Interviewer: This site on a bacterial KilA-N domain-containing protein mixes greasy side chains with amides and charges, across both helices and strands. How does a 75-residue minibinder cover the former while accommodating the latter?

The target sequence is: MAKINVENAEITVIRQNEDDFISLTDMARSQLQEHIIFRWLSLKSTIEYLGEWKMLYNPDFNCTEFGAIKNAAGSNNFVLSVKTWIERTNAIGIVSKAGRYGGTYAHRDIAYHFGMWISPRFQLLLVKVRNDRETVERS

The starting binder is: MTRKERIARSLRELIRTSQKLVKTGQLKNIFEMIIGTDNEEYFKEFKEIFKQIIIFLIFLYVVVQLEIQKDKANQ

Here is the predicted structure of the unmutated complex.
């Protein structure tokens, strides 16, 4: 277990299966945004990515449970915990730890997907603002 | 100083500056100037996205630091 510090943020990194797993919880908490991990994990695009990533590296992955979860994703009431994801699919790319240093840890590749998710949200905000300004101007 | 160490230093400074914009409230002035609206709900959404960008910068810093540590271990 290692800790990397940057500006008052302390980010825990663990080594598992010869790879680094980075605490998403520590990173999100550093900006008072811990809730976004739950939101990010519940997205159908995230689940699709996790399923494709896992197939390359995990022969014990439960593809039937993955399919069921993927088909449920996108509904208004769909939620997914890390624990449920791991228990149902035998996933290895995300781990949940309990206790003092508990939280969600993700393989670097999966944490990268988290970062790529942010850009479309900003683009959509810009479209919303432009559309509202155009509507007002027409009125 | 290696190229990776330069990148890490630049990321740290970007993280520091970005956090200051949030803490000092200057982010709202930037939002209004660049985006062209004073809508509070749109600013609230923008601020959340901006904090999430900071999270990604922190992630990049961690990745670069892990690579620096690997390079030193291989010397």

Designer: Mostly with its long third helix, assisted by the first two. Every structure and binding verdict here is a prediction from a modeled interface, not a measurement. Each variant makes its swaps in the template, the best design so far, and is compared with it.

Interviewer: What does I35R/I49R do?

Designer: It is predicted to be harmful. Binder I35, in helix 2, lies against target L126 and V129, and I49, in helix 3, against target R121, F122 and L125. Neither arginine finds a lasting partner, probably because this greasy patch, bordered by positive charges, suits them poorly.

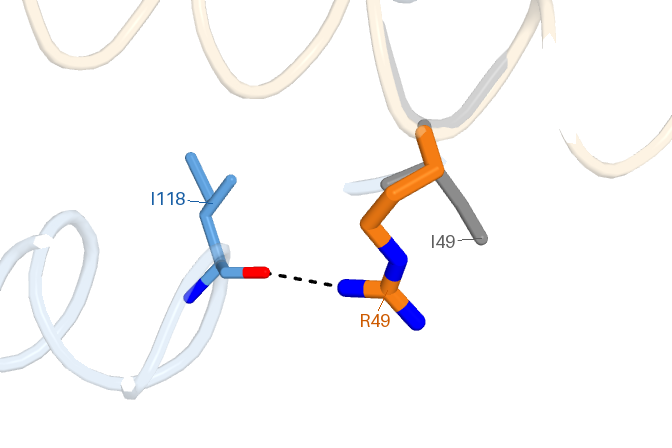
I49R near target I118, with the old binder laid onto the new pose, the old side chain gray, the new one orange and the target blue. In every panel, a dashed line is a polar contact in that particular model; the text follows the consensus of the predictions, so the two can differ.

Interviewer: And K51T/I58Q, in helix 3?

Designer: That pair is predicted to be very harmful. Binder T51 hydrogen-bonds to target Q33 but leaves Q31, while Q58 gives up target I11 and bonds to S30. The new hydrogen bonds may not repay the lost nonpolar packing, though either swap could be responsible.

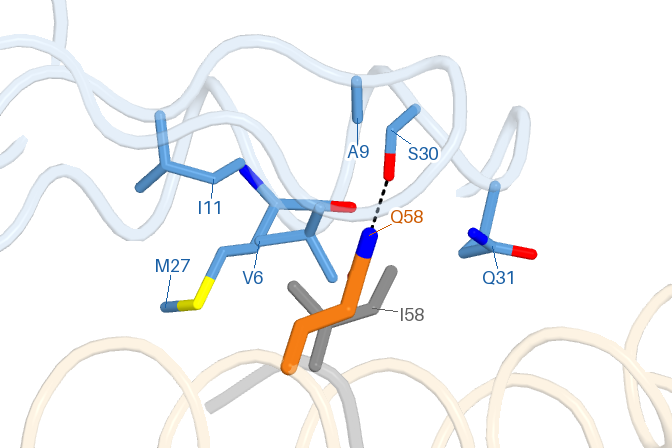
I58Q among target V6, I11, M27 and S30.

Interviewer: How about T37I/L66H?

Designer: The prediction is that it's harmful. In the binder's loop, I37 keeps target V129 and adds R133. In helix 3, H66 hydrogen-bonds to target D20 but loses the leucine's contact with target I4, a loss that may outweigh the gains.

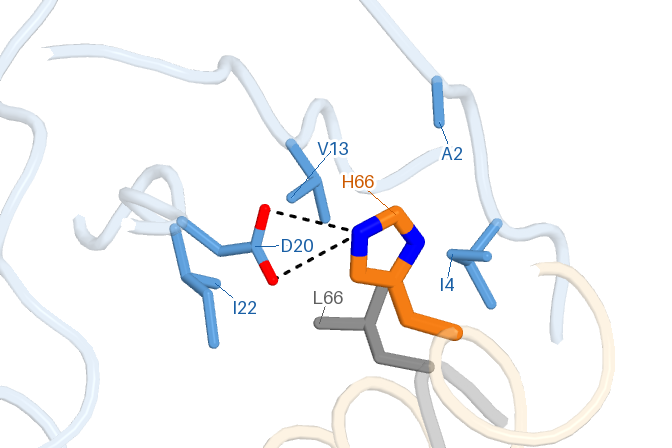
L66H beside target I4, V13 and D20.

Interviewer: What happens with V62D?

Designer: It is predicted to be severely harmful. Binder V62 nestles among target I4, I11 and I22, all on strands, and with aspartate the binder cannot be placed reliably. Burying a charge among those isoleucines would likely strip away its water without compensation.

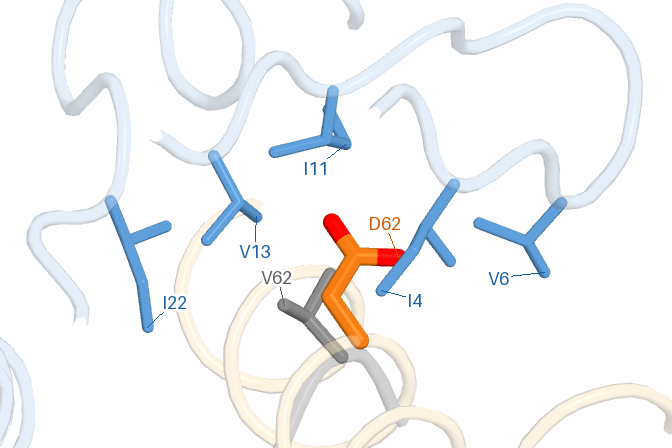
V62D laid onto the earlier design's pose, near target I4, I11 and I22.

Interviewer: What about I54Q, midway along helix 3?

Designer: This too is predicted to be very harmful. Isoleucine and glutamine both rest against target Q31, so the contacts offer little explanation. Putting an amide beside another amide is no guarantee of a favorable pairing.

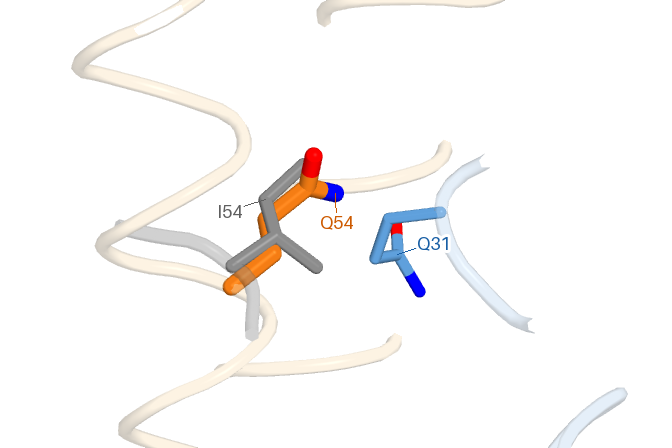
I54Q next to target Q31.

Interviewer: And Y61F?

Designer: It is predicted to be harmless, with no real gain, so the template keeps tyrosine. Either ring covers target I4 and V6, which suggests that the hydroxyl contributes little.

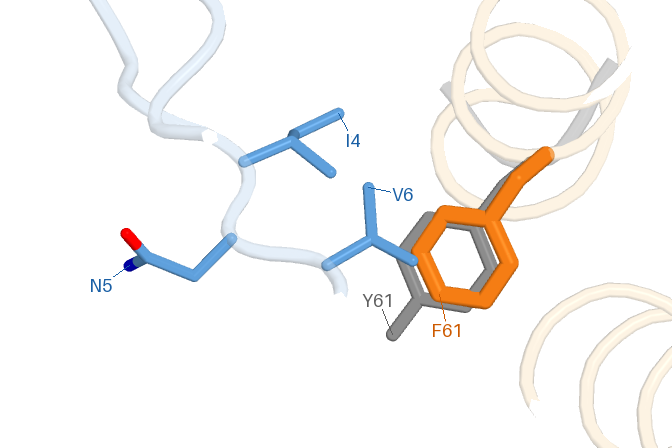
Y61F alongside target I4, N5 and V6.

Interviewer: How does R16P/L66V fare?

Designer: It comes out as strongly harmful in the prediction. Binder R16, in helix 1, loses its salt bridge to target E7, and the shorter V66 no longer reaches target D20. Proline also lacks the backbone hydrogen a helix needs, which might explain why binder R12 and I15 slip off E7.

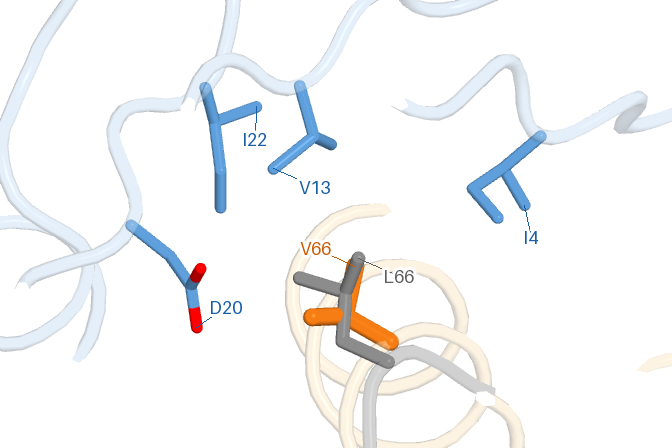
L66V with target I4, V13, D20 and I22.

Interviewer: What does K51L do?

Designer: This swap is predicted to be helpful, and it enters the template. Leucine lies against target Q31 and Q33 just as lysine does. With the partners unchanged, my inference is that it covers the glutamines' carbon atoms without the cost of partly burying a flexible, charged side chain.

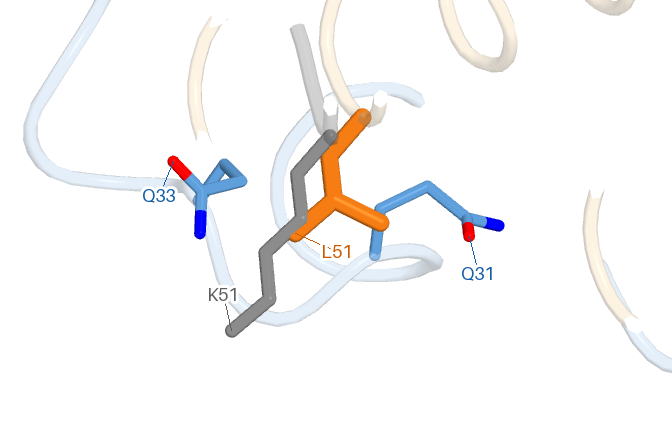
K51L beside target Q31 and Q33.

Interviewer: And Q52G/Q65K?

Designer: That variant is predicted to be harmful. Binder Q52 touches target I36, W117 and I118 and hydrogen-bonds to R121 and the F114 backbone. Glycine only grazes that surface and may loosen helix 3. Binder K65 retains the contact with target I4, so glycine is the likelier cause.

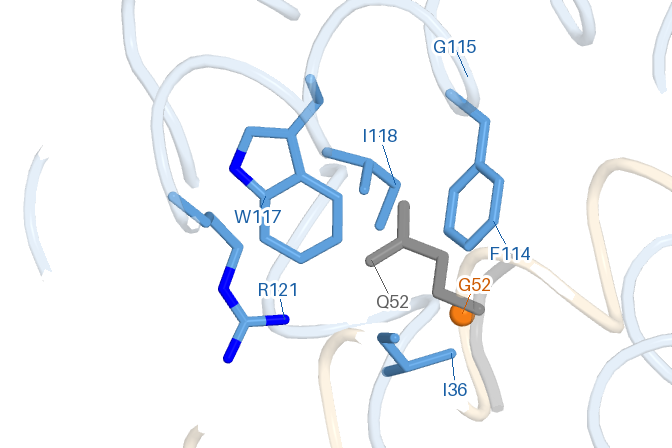
Q52G amid target I36, F114, W117, I118 and R121.

Interviewer: What comes of F56S?

Designer: It is predicted to be highly harmful. The binder's ring spans Y112, G115 and I118 on a target helix, whereas serine hardly reaches that helix. A glycine such as G115 leaves room for a bulky partner, and a small polar group probably leaves that space unfilled.

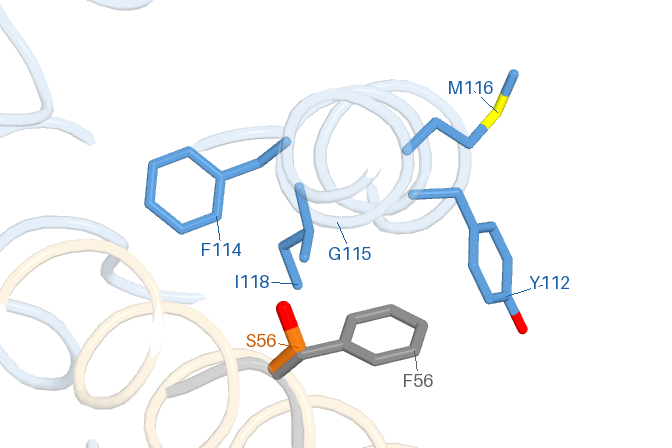
F56S facing target Y112, F114, G115 and I118.

Interviewer: How about V62A?

Designer: Alanine is predicted to be harmful, though less so than aspartate. It keeps target I4 but falls short of I11 and I22. Together, the two swaps suggest that this cluster needs both nonpolar character and enough bulk to fill it.

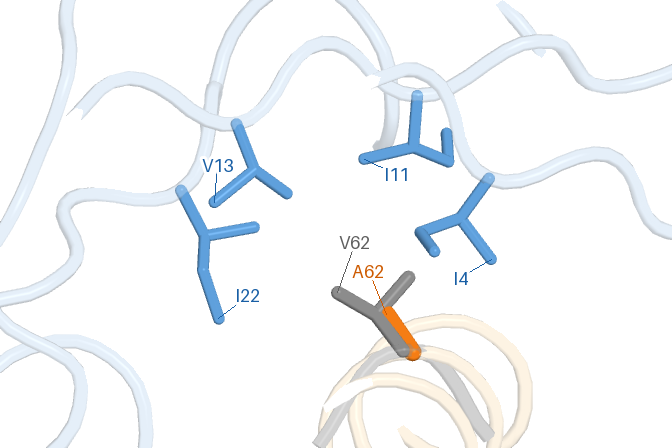
V62A among target I4, I11, V13 and I22.

Interviewer: What about I49M/Y61L?

Designer: Together they are predicted to be very harmful. Binder M49 keeps the isoleucine's partners and adds target I118, but binder I53 loses that same residue. L61 holds target V6 while losing I4. Both swaps are hydrophobic, so shape may be the problem at either position.

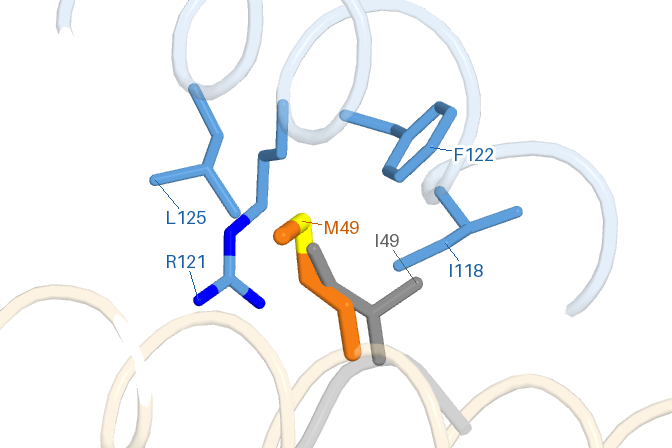
I49M near target I118, R121, F122 and L125.

Interviewer: And I15M/Y42D?

Designer: A harmful effect is predicted. In helix 1, position 15 shifts from target E7 to V6. Binder Y42 lies across target L125, K128 and V129 and hydrogen-bonds to D132. Aspartate trades all that for a salt bridge to K128, while sitting near the negative D132, plausibly a poor exchange.

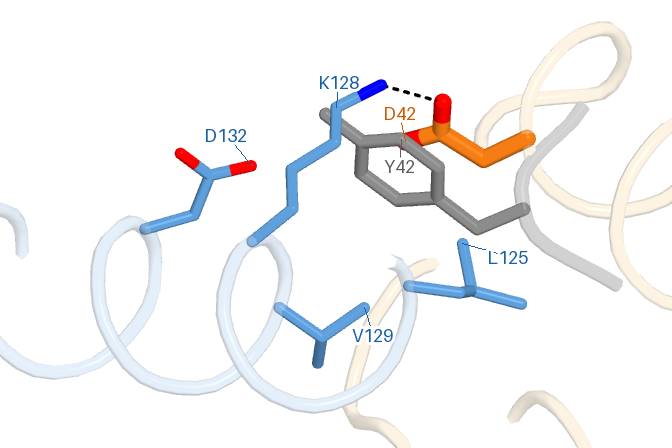
Y42D with target L125, K128, V129 and D132.

Interviewer: What does I54L do?

Designer: It is predicted to be harmful. Leucine still touches target Q31, so the contacts don't account for it. Since the side chains are isomers, isoleucine's branching close to the backbone may matter.

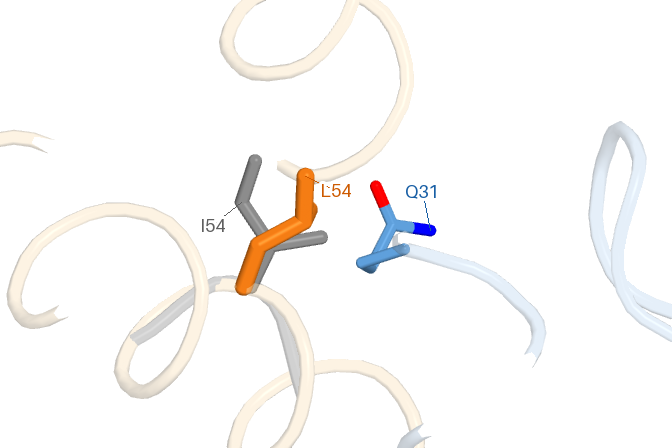
I54L against target Q31.

Interviewer: How does R12N/F59L fare?

Designer: The pair is predicted to be helpful, and both swaps join K51L in the template. Binder R12 leans on target V6 and E7, whereas N12 hydrogen-bonds to E7. In helix 3, L59 keeps the phenylalanine's partners, target I22, M27, A111 and Y112, and binder V63 now reaches Y112. A smaller side chain might let the helix settle, but neither swap can take the credit alone.

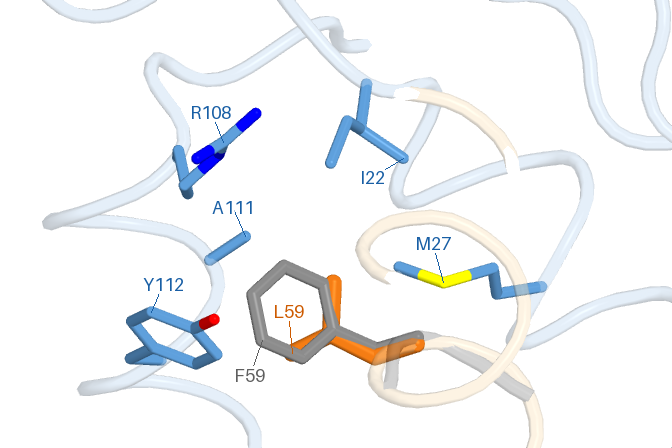
F59L among target I22, M27, A111 and Y112.

Interviewer: What happens with Q52F/L59Q?

Designer: That is predicted to be strongly harmful. Binder F52 touches more of the target helix but cannot make glutamine's hydrogen bonds to target R121 and the F114 backbone. Q59 loses target I22 and brings an amide into greasy surroundings. Each position arguably receives the chemistry better suited to the other.

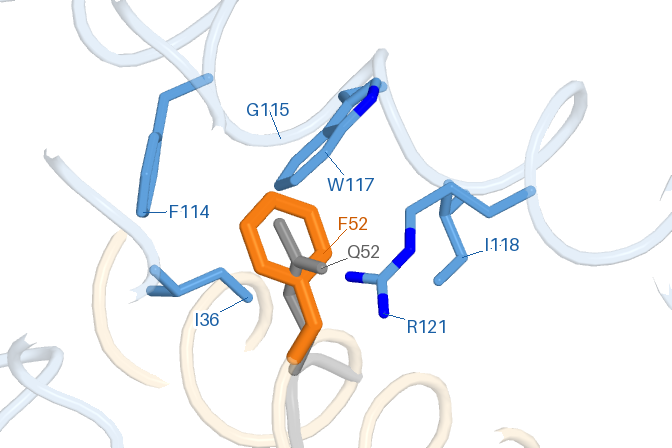
Q52F beside target I36, F114, W117, I118 and R121.

Interviewer: And L51F/I53K?

Designer: Very harmful, according to the prediction. Binder F51 keeps target Q31 and Q33, while position 53 moves from target I118 to F122. Binder E45 and E48 also lose their salt bridges to target R121. A charge beside those hydrophobic residues seems unfavorable, although the larger ring could contribute.

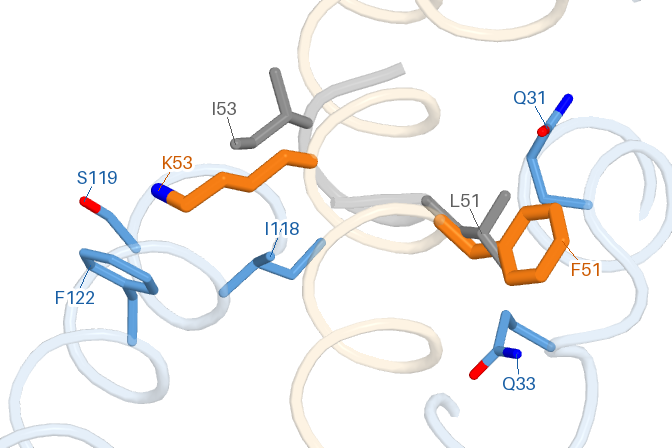
L51F/I53K with target Q31, Q33, I118 and F122.

Interviewer: What about I35A/Q52G?

Designer: It is predicted to be severely harmful. Binder A35 preserves the backbone hydrogen bond to target R133 but loses isoleucine's contacts with target F122 and V129. Glycine again removes the hydrogen bonds of binder Q52 and only brushes target I118. Trimming both places probably compounds the loss.

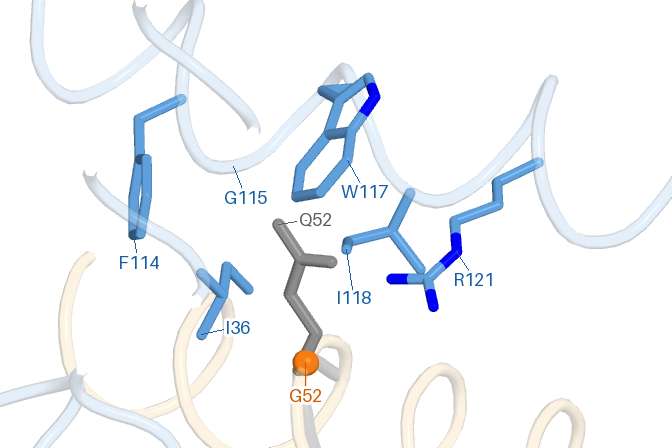
Q52G near target I36, F114, I118 and R121.

Interviewer: How about I54K?

Designer: Lysine is predicted to be very harmful. It stays against target Q31 and even adds a hydrogen bond, while binder N12 loses its bond to target E7. The local contacts don't explain the penalty, but glutamine and lysine both faring worse than leucine suggests a preference for nonpolar side chains.

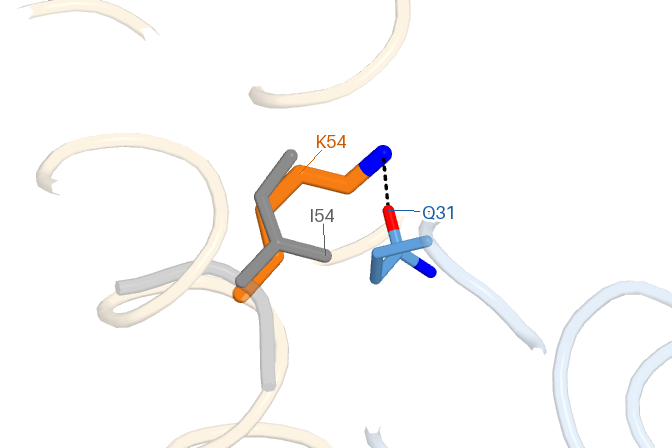
I54K alongside target Q31.

Interviewer: Which design is best overall?

Designer: The one carrying R12N/K51L/F59L. It is predicted to bind far better than the starting design, and its interface is modeled with confidence.

Its sequence is: MTRKERIARSLNELIRTSQKLVKTGQLKNIFEMIIGTDNEEYFKEFKEIFLQIIIFLILLYVVVQLEIQKDKANQ

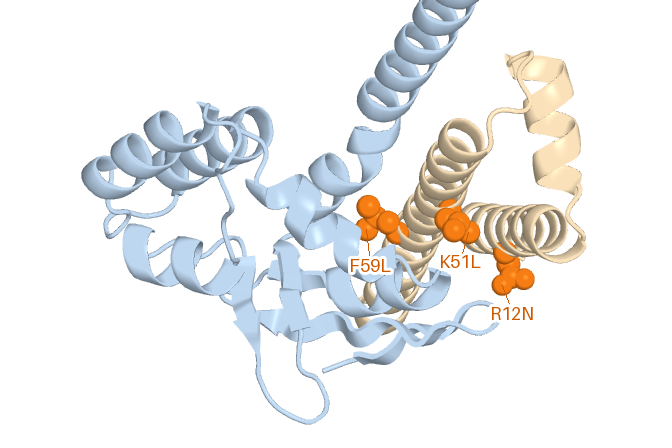
The whole final complex, with the target pale blue, the binder pale orange and the R12N/K51L/F59L side chains as orange spheres.

Interviewer: So what does this target want from a binder?

Designer: The predictions favor a long helix with a closely fitted hydrophobic face. Single swaps give the clearest evidence: on the binder, leucine over lysine at 51, isoleucine at 54, a large ring over serine at 56, and valine at 62 to fill the target's isoleucine cluster. Either tyrosine or phenylalanine serves at 61.

Paired swaps point, less certainly, to nonpolar side chains at binder positions 35, 49, 53, 58 and 66, tyrosine at 42, and leucine at 59 together with asparagine at 12. They also favor polar groups with specific partners: binder Q52 with target R121 and the F114 backbone, and binder N12 and R16 with target E7.

The predictions argue against putting charges or amides into the greasy patches, shrinking well-packed side chains, and placing glycine or proline in the helices. They also disfavor giving up nonpolar packing for an extra hydrogen bond or salt bridge.